Tuning a nanobody against bat uteroglobin

A patch of protein surface that mixes greasy side chains with charged ones poses an awkward problem. A binder gains by covering leucine, isoleucine and phenylalanine, but it pays for stripping water from the aspartate and arginine beside them unless it supplies new polar partners. Our target, uteroglobin from bats (Microchiroptera), presents just such a patch across its helices and connecting loops.

Target sequence: MKLALSLLLVTLALCCSDANAKTCPALQNEARAFLLDIKPLFHSILKTFPAPEPAYHSTMAVKYCVDRMSFSNRHKIYDVVEAIVDKCNE

Starting nanobody: QVQLQESGGGLVQPGGSLRLSCAASGSISRIYSPGWYRQAPGKQRELVAAISSQGRTIYADSVKGRFTISRDNAKNTVYLQMNSLKPEDTAVYYCTANIRGEPGEYWGQGTQVTVSS

In silico complex, binder last:
Amino acid sequence: MKLALSLLLVTLALCCSDANAKTCPALQNEARAFLLDIKPLFHSILKTFPAPEPAYHSTMAVKYCVDRMSFSNRHKIYDVVEAIVDKCNE
Amino acid sequence: QVQLQESGGGLVQPGGSLRLSCAASGSISRIYSPGWYRQAPGKQRELVAAISSQGRTIYADSVKGRFTISRDNAKNTVYLQMNSLKPEDTAVYYCTANIRGEPGEYWGQGTQVTVSS
Repeated sequence: MKLALSLLLVTLALCCSDANAKTCPALQNEARAFLLDIKPLFHSILKTFPAPEPAYHSTMAVKYCVDRMSFSNRHKIYDVVEAIVDKCNE
Repeated sequence: QVQLQESGGGLVQPGGSLRLSCAASGSISRIYSPGWYRQAPGKQRELVAAISSQGRTIYADSVKGRFTISRDNAKNTVYLQMNSLKPEDTAVYYCTANIRGEPGEYWGQGTQVTVSS
């Protein structure tokens, strides 16, 4: 829980520190699917990246842990993500 | 009180079409990550179709090209258009969704779809 949230926040901060770029839409879409979408929808995005099958399984195991959070809490986390992205795109 | 209500099921001949609807009742803002599942007698519940908050869709292989999931955000309604129905599509169809501003994950009570000649 704390580690996953911390990694997400650090990743967003790094994207926002890029002086020449808008916030990465792909990162925002991945964060949305990771936090808010059901597992089959997230799995379908994950499969668009070539990787060994054990990597998909490990990543889906993390998604199962994320989904133990209530949807309300996952949505609150995504609202913070969205606010950070909005701030960086000003 | 928020509830999901399925409608549009029934009896249809092979090759026919049905359109399922799933509406959220009550004062709510948005349905997130809605999907349709089905369960045939003696079988496990399986995903049929889902649509992301961004409009991206996925389908079970057995229904690709025949079924189309869509949503109307203004009505908080999700649709499943089922064309070219086969007897193997006979099942109870369940709508599921997460709803912003409400706790928990919601499931409808199911609507029966029967395809027989």

Every structure and binding effect here is computed rather than measured. Residues are numbered sequentially along each chain, not by an antibody scheme. Each mutant is built from the best design so far, the incumbent, and compared with it.

1. A50N swaps the binder's CDR2 alanine, which rests on target Leu41, for a larger, polar amide. Here's what A50N does to this binder: it leaves predicted affinity about the same, so the starting design stays. Asn50 lies against target Ile38. Binder Ser33 and Ser52 lose contacts while Leu47, Arg56 and Pro103 gain some, a trade that plausibly evens out.

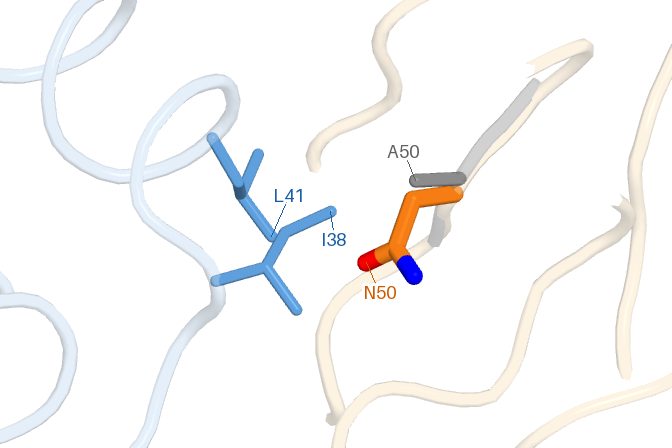
A50N beside target Ile38 and Leu41, with the old side chain in gray, the new one in orange and target residues in blue. Each close-up shows one of several predicted models, with close polar atoms joined by dashes; the text goes by what most predictions agree on, which may be fewer bonds.

2. P34A replaces a CDR1 proline that has no lasting contact with the target. This mutation is expected to raise affinity greatly, and the mutant becomes the incumbent. Ala34 only grazes target Ile38, too little to explain the gain. Removing proline's ring may let the neighboring backbone settle more comfortably.

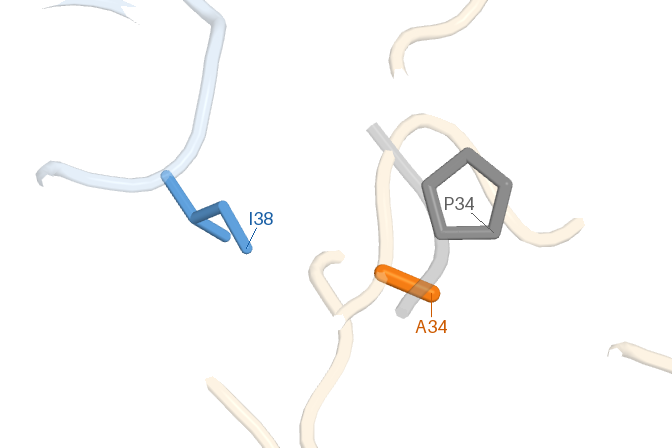
P34A with target Ile38.

3. A50I puts a branched hydrocarbon where binder Ala50 meets target Leu41. The modelled grip on the target loosens sharply, and alanine stays. No reliable bound arrangement emerges, so crowding is only a guess at the cause.

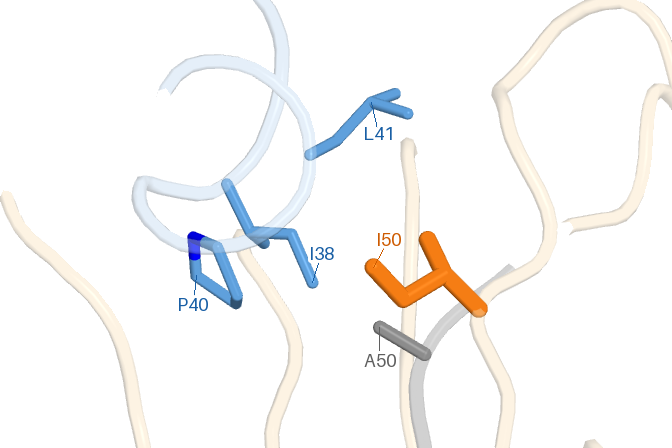
A50I with target Ile38, Pro40 and Leu41.

4. A34V enlarges the new CDR1 alanine, which brushes target Ile38. Our model estimates that binding hardly changes, so Ala34 is kept. Valine makes the same faint contact, which suggests that losing proline matters more than which small side chain follows it.

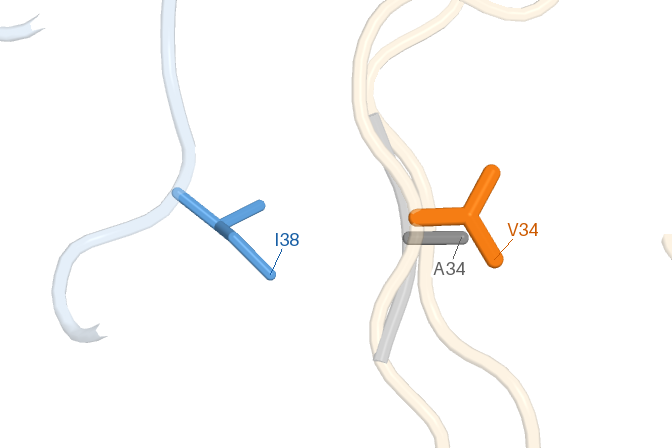
A34V with target Ile38.

5. A50M offers a long, flexible side chain in place of the CDR2 methyl group against target Leu41. According to the prediction, it makes the binder far worse at holding the target, and it is dropped. The complex cannot be modelled with confidence. Flexibility apparently does not make a larger hydrophobic group acceptable here.

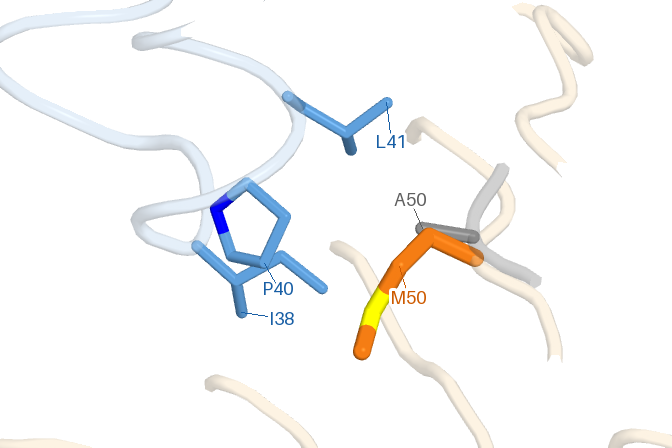
A50M with target Ile38, Pro40 and Leu41.

6. S52K lengthens and charges another CDR2 residue that sits against target Leu41. Incorporating it is predicted to reduce affinity severely, so Ser52 remains. There is no trustworthy structure to inspect, but a long cation is probably a poor match for a close spot beside leucine.

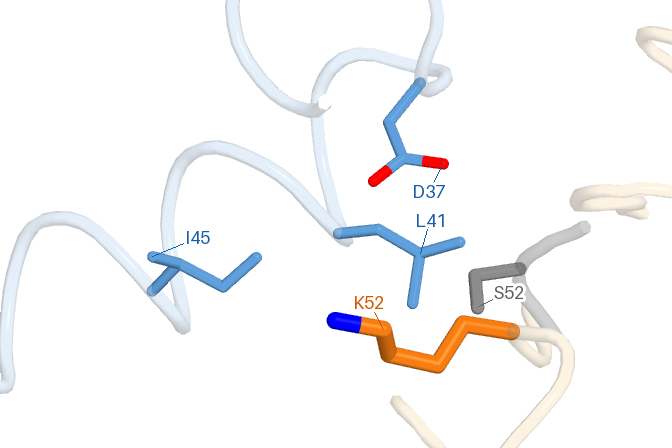
S52K with target Asp37, Leu41 and Ile45.

7. S33K changes a CDR1 serine that nestles against target Asp37 and hydrogen bonds to the backbone of target Ile38. Here's what it does: computed affinity falls steeply, and the incumbent stands. The binder's placement becomes uncertain. Despite the nearby negative charge, lysine probably cannot reproduce serine's short reach to the backbone.

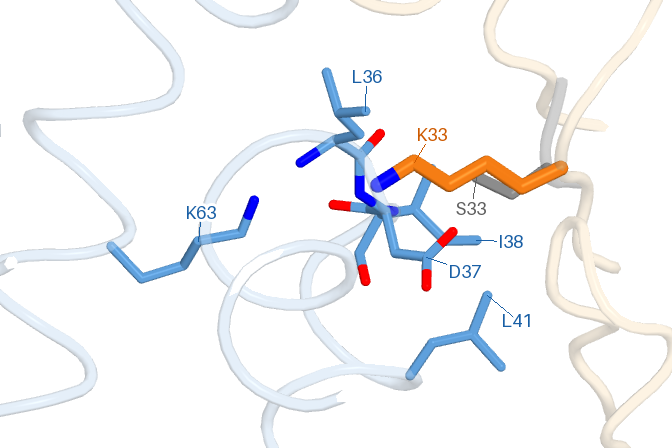
S33K laid onto the earlier design's pose, with target Leu36, Asp37, Ile38, Leu41 and Lys63.

8. R56W replaces a CDR2 arginine that hydrogen bonds to the target's Ser44 and Leu41 backbone and leans on its Ile45. The mutation is expected to leave affinity essentially intact, and Arg56 is retained. Trp56 covers target Leu41 and Ile45, while binder Ser33 gains a hydrogen bond to target Asp37. These contacts may offset arginine's lost bonds.

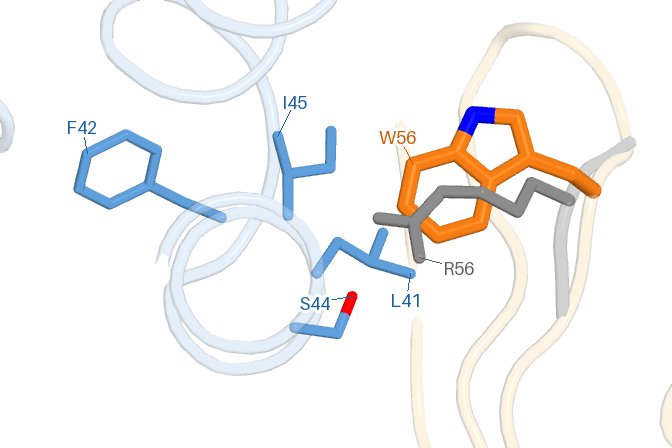
R56W with target Leu41, Phe42, Ser44 and Ile45.

9. E102Y turns a CDR3 glutamate that skims target Phe71 into a neutral aromatic. The predicted grip tightens, making this mutant the incumbent. Tyr102 has only glancing contact with target Phe71 and Arg74, so the contacts offer little explanation. Shedding the negative charge may help.

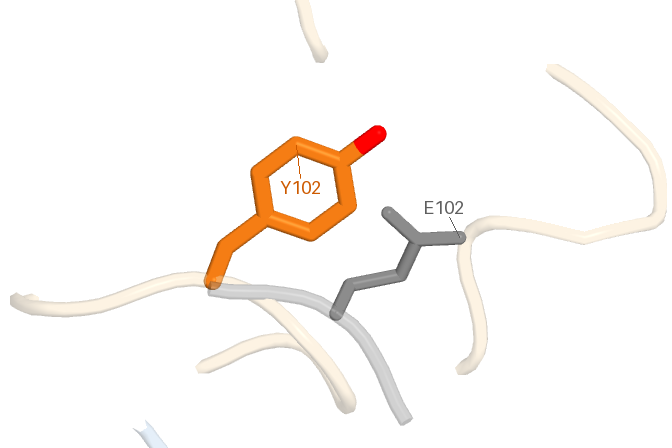
E102Y, with no target residue close enough to be drawn.

10. N98Q adds a methylene to a CDR3 asparagine that, in the incumbent, hydrogen bonds to the target's Leu36 backbone and touches its Ile38. Our model estimates that this diminishes binding, and the mutant is set aside. Gln98 bonds instead to the target's Asp37 backbone and Arg74, and lies against Asp37 and Ile38. These contacts don't explain the loss, though the longer side chain might strain this version of the loop.

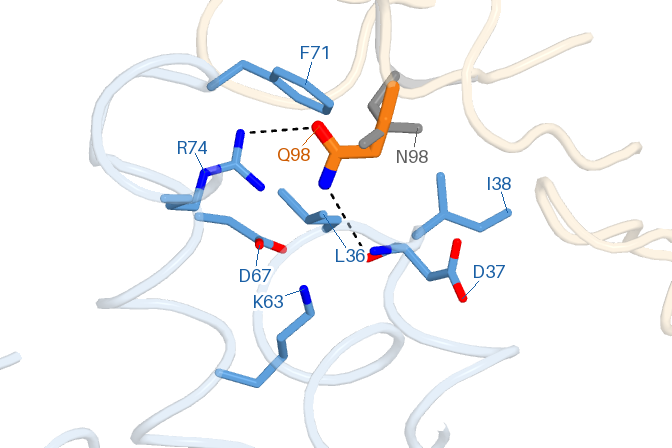
N98Q with target Leu36, Asp37, Ile38, Asp67 and Arg74.

11. I58L, N98Q and R100Y come together. In CDR2, Ile58 spans target Pro40, Leu41 and Ser44; in CDR3, Asn98 meets target Leu36 and Ile38, and Arg100 rests on target Phe71. According to the prediction, the trio makes the binder much worse at holding the target, and it is discarded. Leu58 loses target Leu41, Tyr100 keeps Phe71, and Gln98 bonds to the target's Asp37 backbone, Asp67 and Arg74. Poorer coverage of Leu41 may contribute, but no single mutation can take the blame.

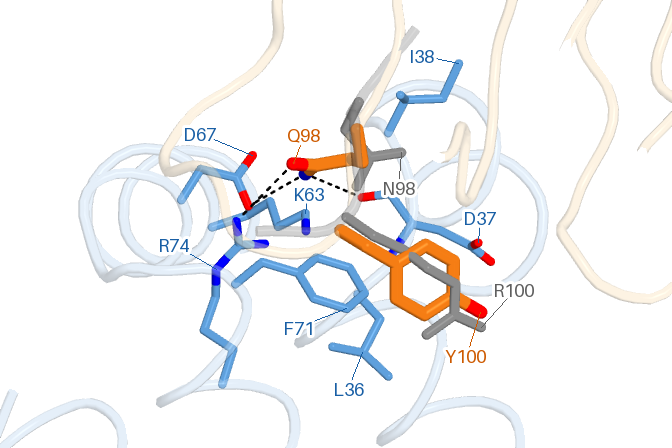
N98Q and R100Y with target Asp37, Ile38, Asp67, Phe71 and Arg74.

12. Y32M, S33A and S52T alter CDR1 and CDR2. Binder Tyr32 lies across target Leu36 and Phe71, Ser33 engages target Asp37 and Ile38, and Ser52 meets target Leu41. Incorporating all three is predicted to cut affinity drastically, so none is kept. No dependable complex results. Losing an aromatic ring, losing a hydroxyl or adding a branch could each be responsible.

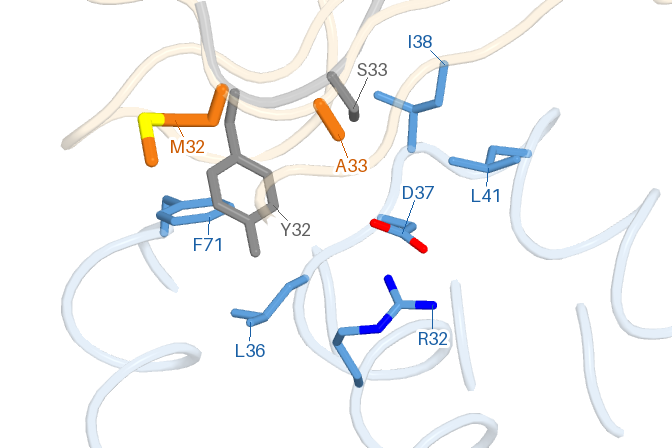
S33A and Y32M with target Arg32, Leu36, Asp37, Ile38 and Phe71.

13. Y102P puts proline where the CDR3 tyrosine lightly touches target Phe71 and Arg74. Here's what that does: it lowers predicted affinity, and Tyr102 stays. Pro102 makes no persistent contact. Binder Asn98 and Pro103 pick up contacts, but Gly104 loses its backbone bond to target Asp67, and Glu105 loses its hold on target Ile38 and the Lys39 backbone. Proline's restricted geometry probably reshapes the loop.

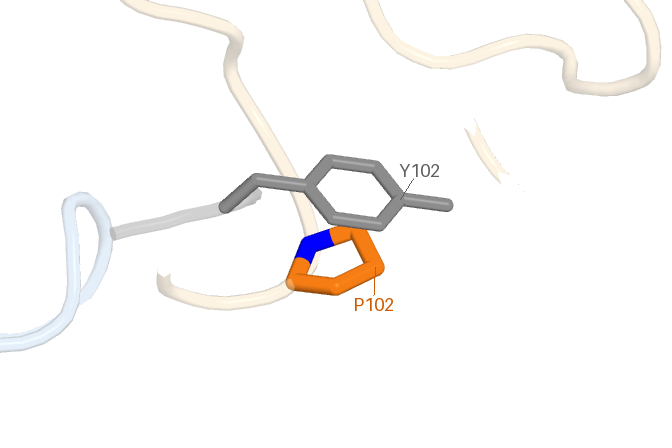
Y102P, with no target residue near enough to be shown.

14. P103Y replaces the next CDR3 residue, which hovers at the edge of target Asp67 through Ser70 and Arg74. The mutation is expected to lower affinity and is not adopted. Tyr103 settles on target Met69 and Ser70, but the bond between binder Gly104 and target Asp67 disappears again. That backbone pairing may be worth more than the added packing.

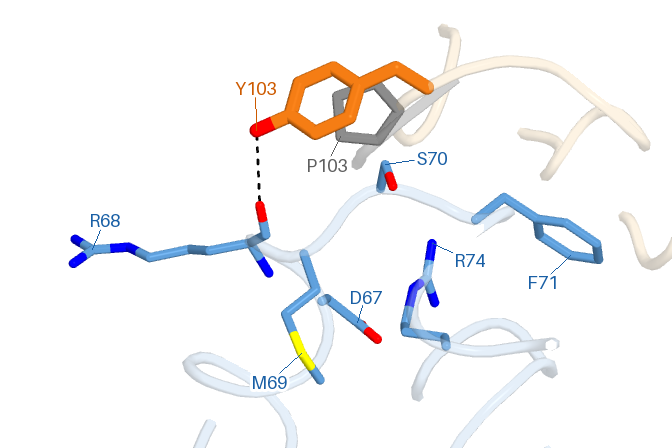
P103Y with target Asp67, Met69, Ser70 and Arg74.

15. G35S gives a side chain to a CDR1 glycine that just reaches target Ile38. The computed grip loosens greatly, so glycine remains. Ser35 only brushes target Ile38 and Pro40, which doesn't account for the drop. The binder may need glycine's tiny size or backbone freedom here.

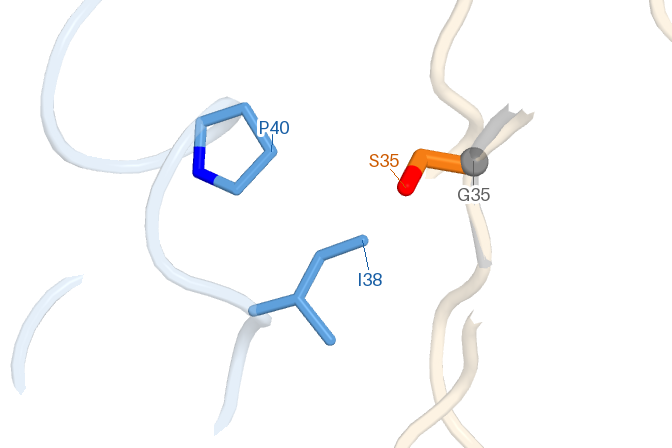
G35S with target Ile38 and Pro40.

16. N98Q, Y102G and P103A remodel CDR3. Binder Asn98 contacts target Leu36 and Ile38, while Tyr102 and Pro103 skim the target between Asp67 and Arg74. According to the prediction, the combination makes the binder better at holding the target, and all three enter the incumbent. Gln98 lies along target Leu36 to Ile38 and bonds to the target's Asp37 backbone, Asp67 and Arg74. Gly102 pairs backbone to backbone with target Phe71, Ala103 makes only light contact, and binder Gln54 gains a bond to target Arg32. Since N98Q alone is unfavorable, a more pliable loop may be what accommodates it, though the individual contributions are unresolved.

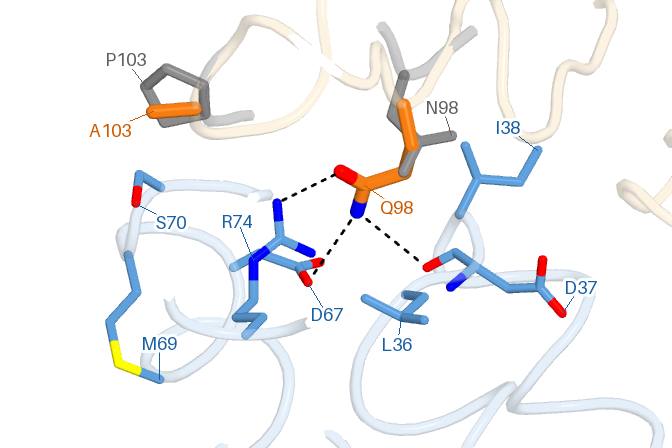
N98Q and P103A with target Leu36, Asp37, Ile38, Asp67, Ser70 and Arg74.

17. S33N, A50W and I99R change one residue in each CDR. Binder Ser33 hydrogen bonds to target Asp37 and the Ile38 backbone, Ala50 meets target Leu41, and Ile99 grazes target Phe71. Incorporating the set is predicted to reduce affinity heavily, and the incumbent holds. The binder shifts on the target: Asn33 bonds to the target's Leu36 backbone and Asp37, Trp50 engages target Asp37 and Ile38, and Arg99 still only grazes Phe71. Binder Tyr37, Ser52 and Gln54 lose contacts as others form. Tryptophan's bulk could drive the shift, but this mutant does not isolate it.

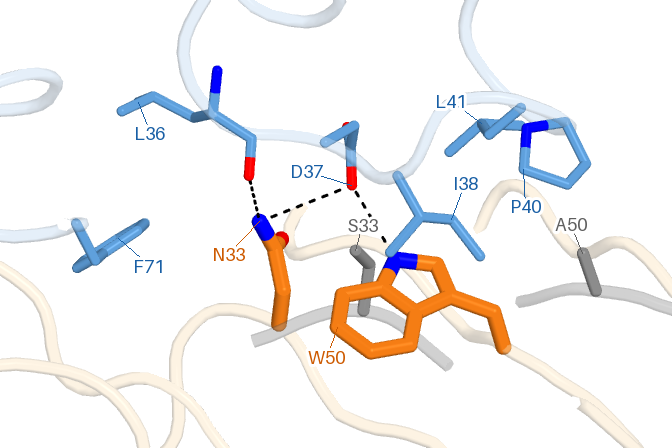
S33N and A50W with target Leu36, Asp37, Ile38, Pro40 and Leu41.

The best design is mutant 16, which differs from the start by P34A, N98Q, E102G and P103A. It is predicted to bind far better than the starting nanobody, and its interface is modelled with confidence.

Final sequence: QVQLQESGGGLVQPGGSLRLSCAASGSISRIYSAGWYRQAPGKQRELVAAISSQGRTIYADSVKGRFTISRDNAKNTVYLQMNSLKPEDTAVYYCTAQIRGGAGEYWGQGTQVTVSS

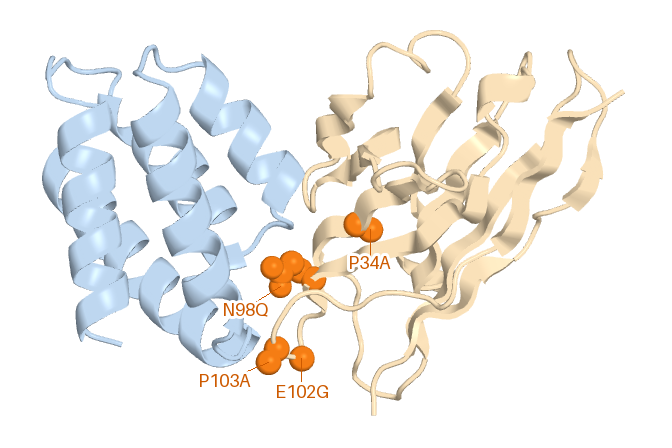
The final complex, with the target in pale blue, the binder in pale orange and side chains that differ from the start as orange spheres.

So what does this target want? Around its Pro40, Leu41 and Ile45, the predictions favor small binder residues at 50 and 52, surrounded by Tyr37, Leu47, Ile58 and either arginine or tryptophan at 56. For the target's Leu36 to Ile38 stretch, they favor an aromatic Tyr32 and a short, hydrogen bonding Ser33 in CDR1, followed by alanine or valine at 34 and glycine at 35.

In CDR3, they favor Gln98 as a polar bridge to target Asp37, Asp67 and Arg74 when it comes with the small Gly102 and Ala103. Binder Gly102 and Gly104 pair with the target's backbone, Arg100 covers target Phe71, and Glu105 forms a salt bridge with target Lys39.

The changes to avoid in the binder, on these predictions, are large hydrophobic residues at 50, lysine at 33 or 52, proline at 34 or 102, serine at 35 and tyrosine at 103. Throughout, a backbone that can settle close to the target appears to matter more than extra side chain bulk.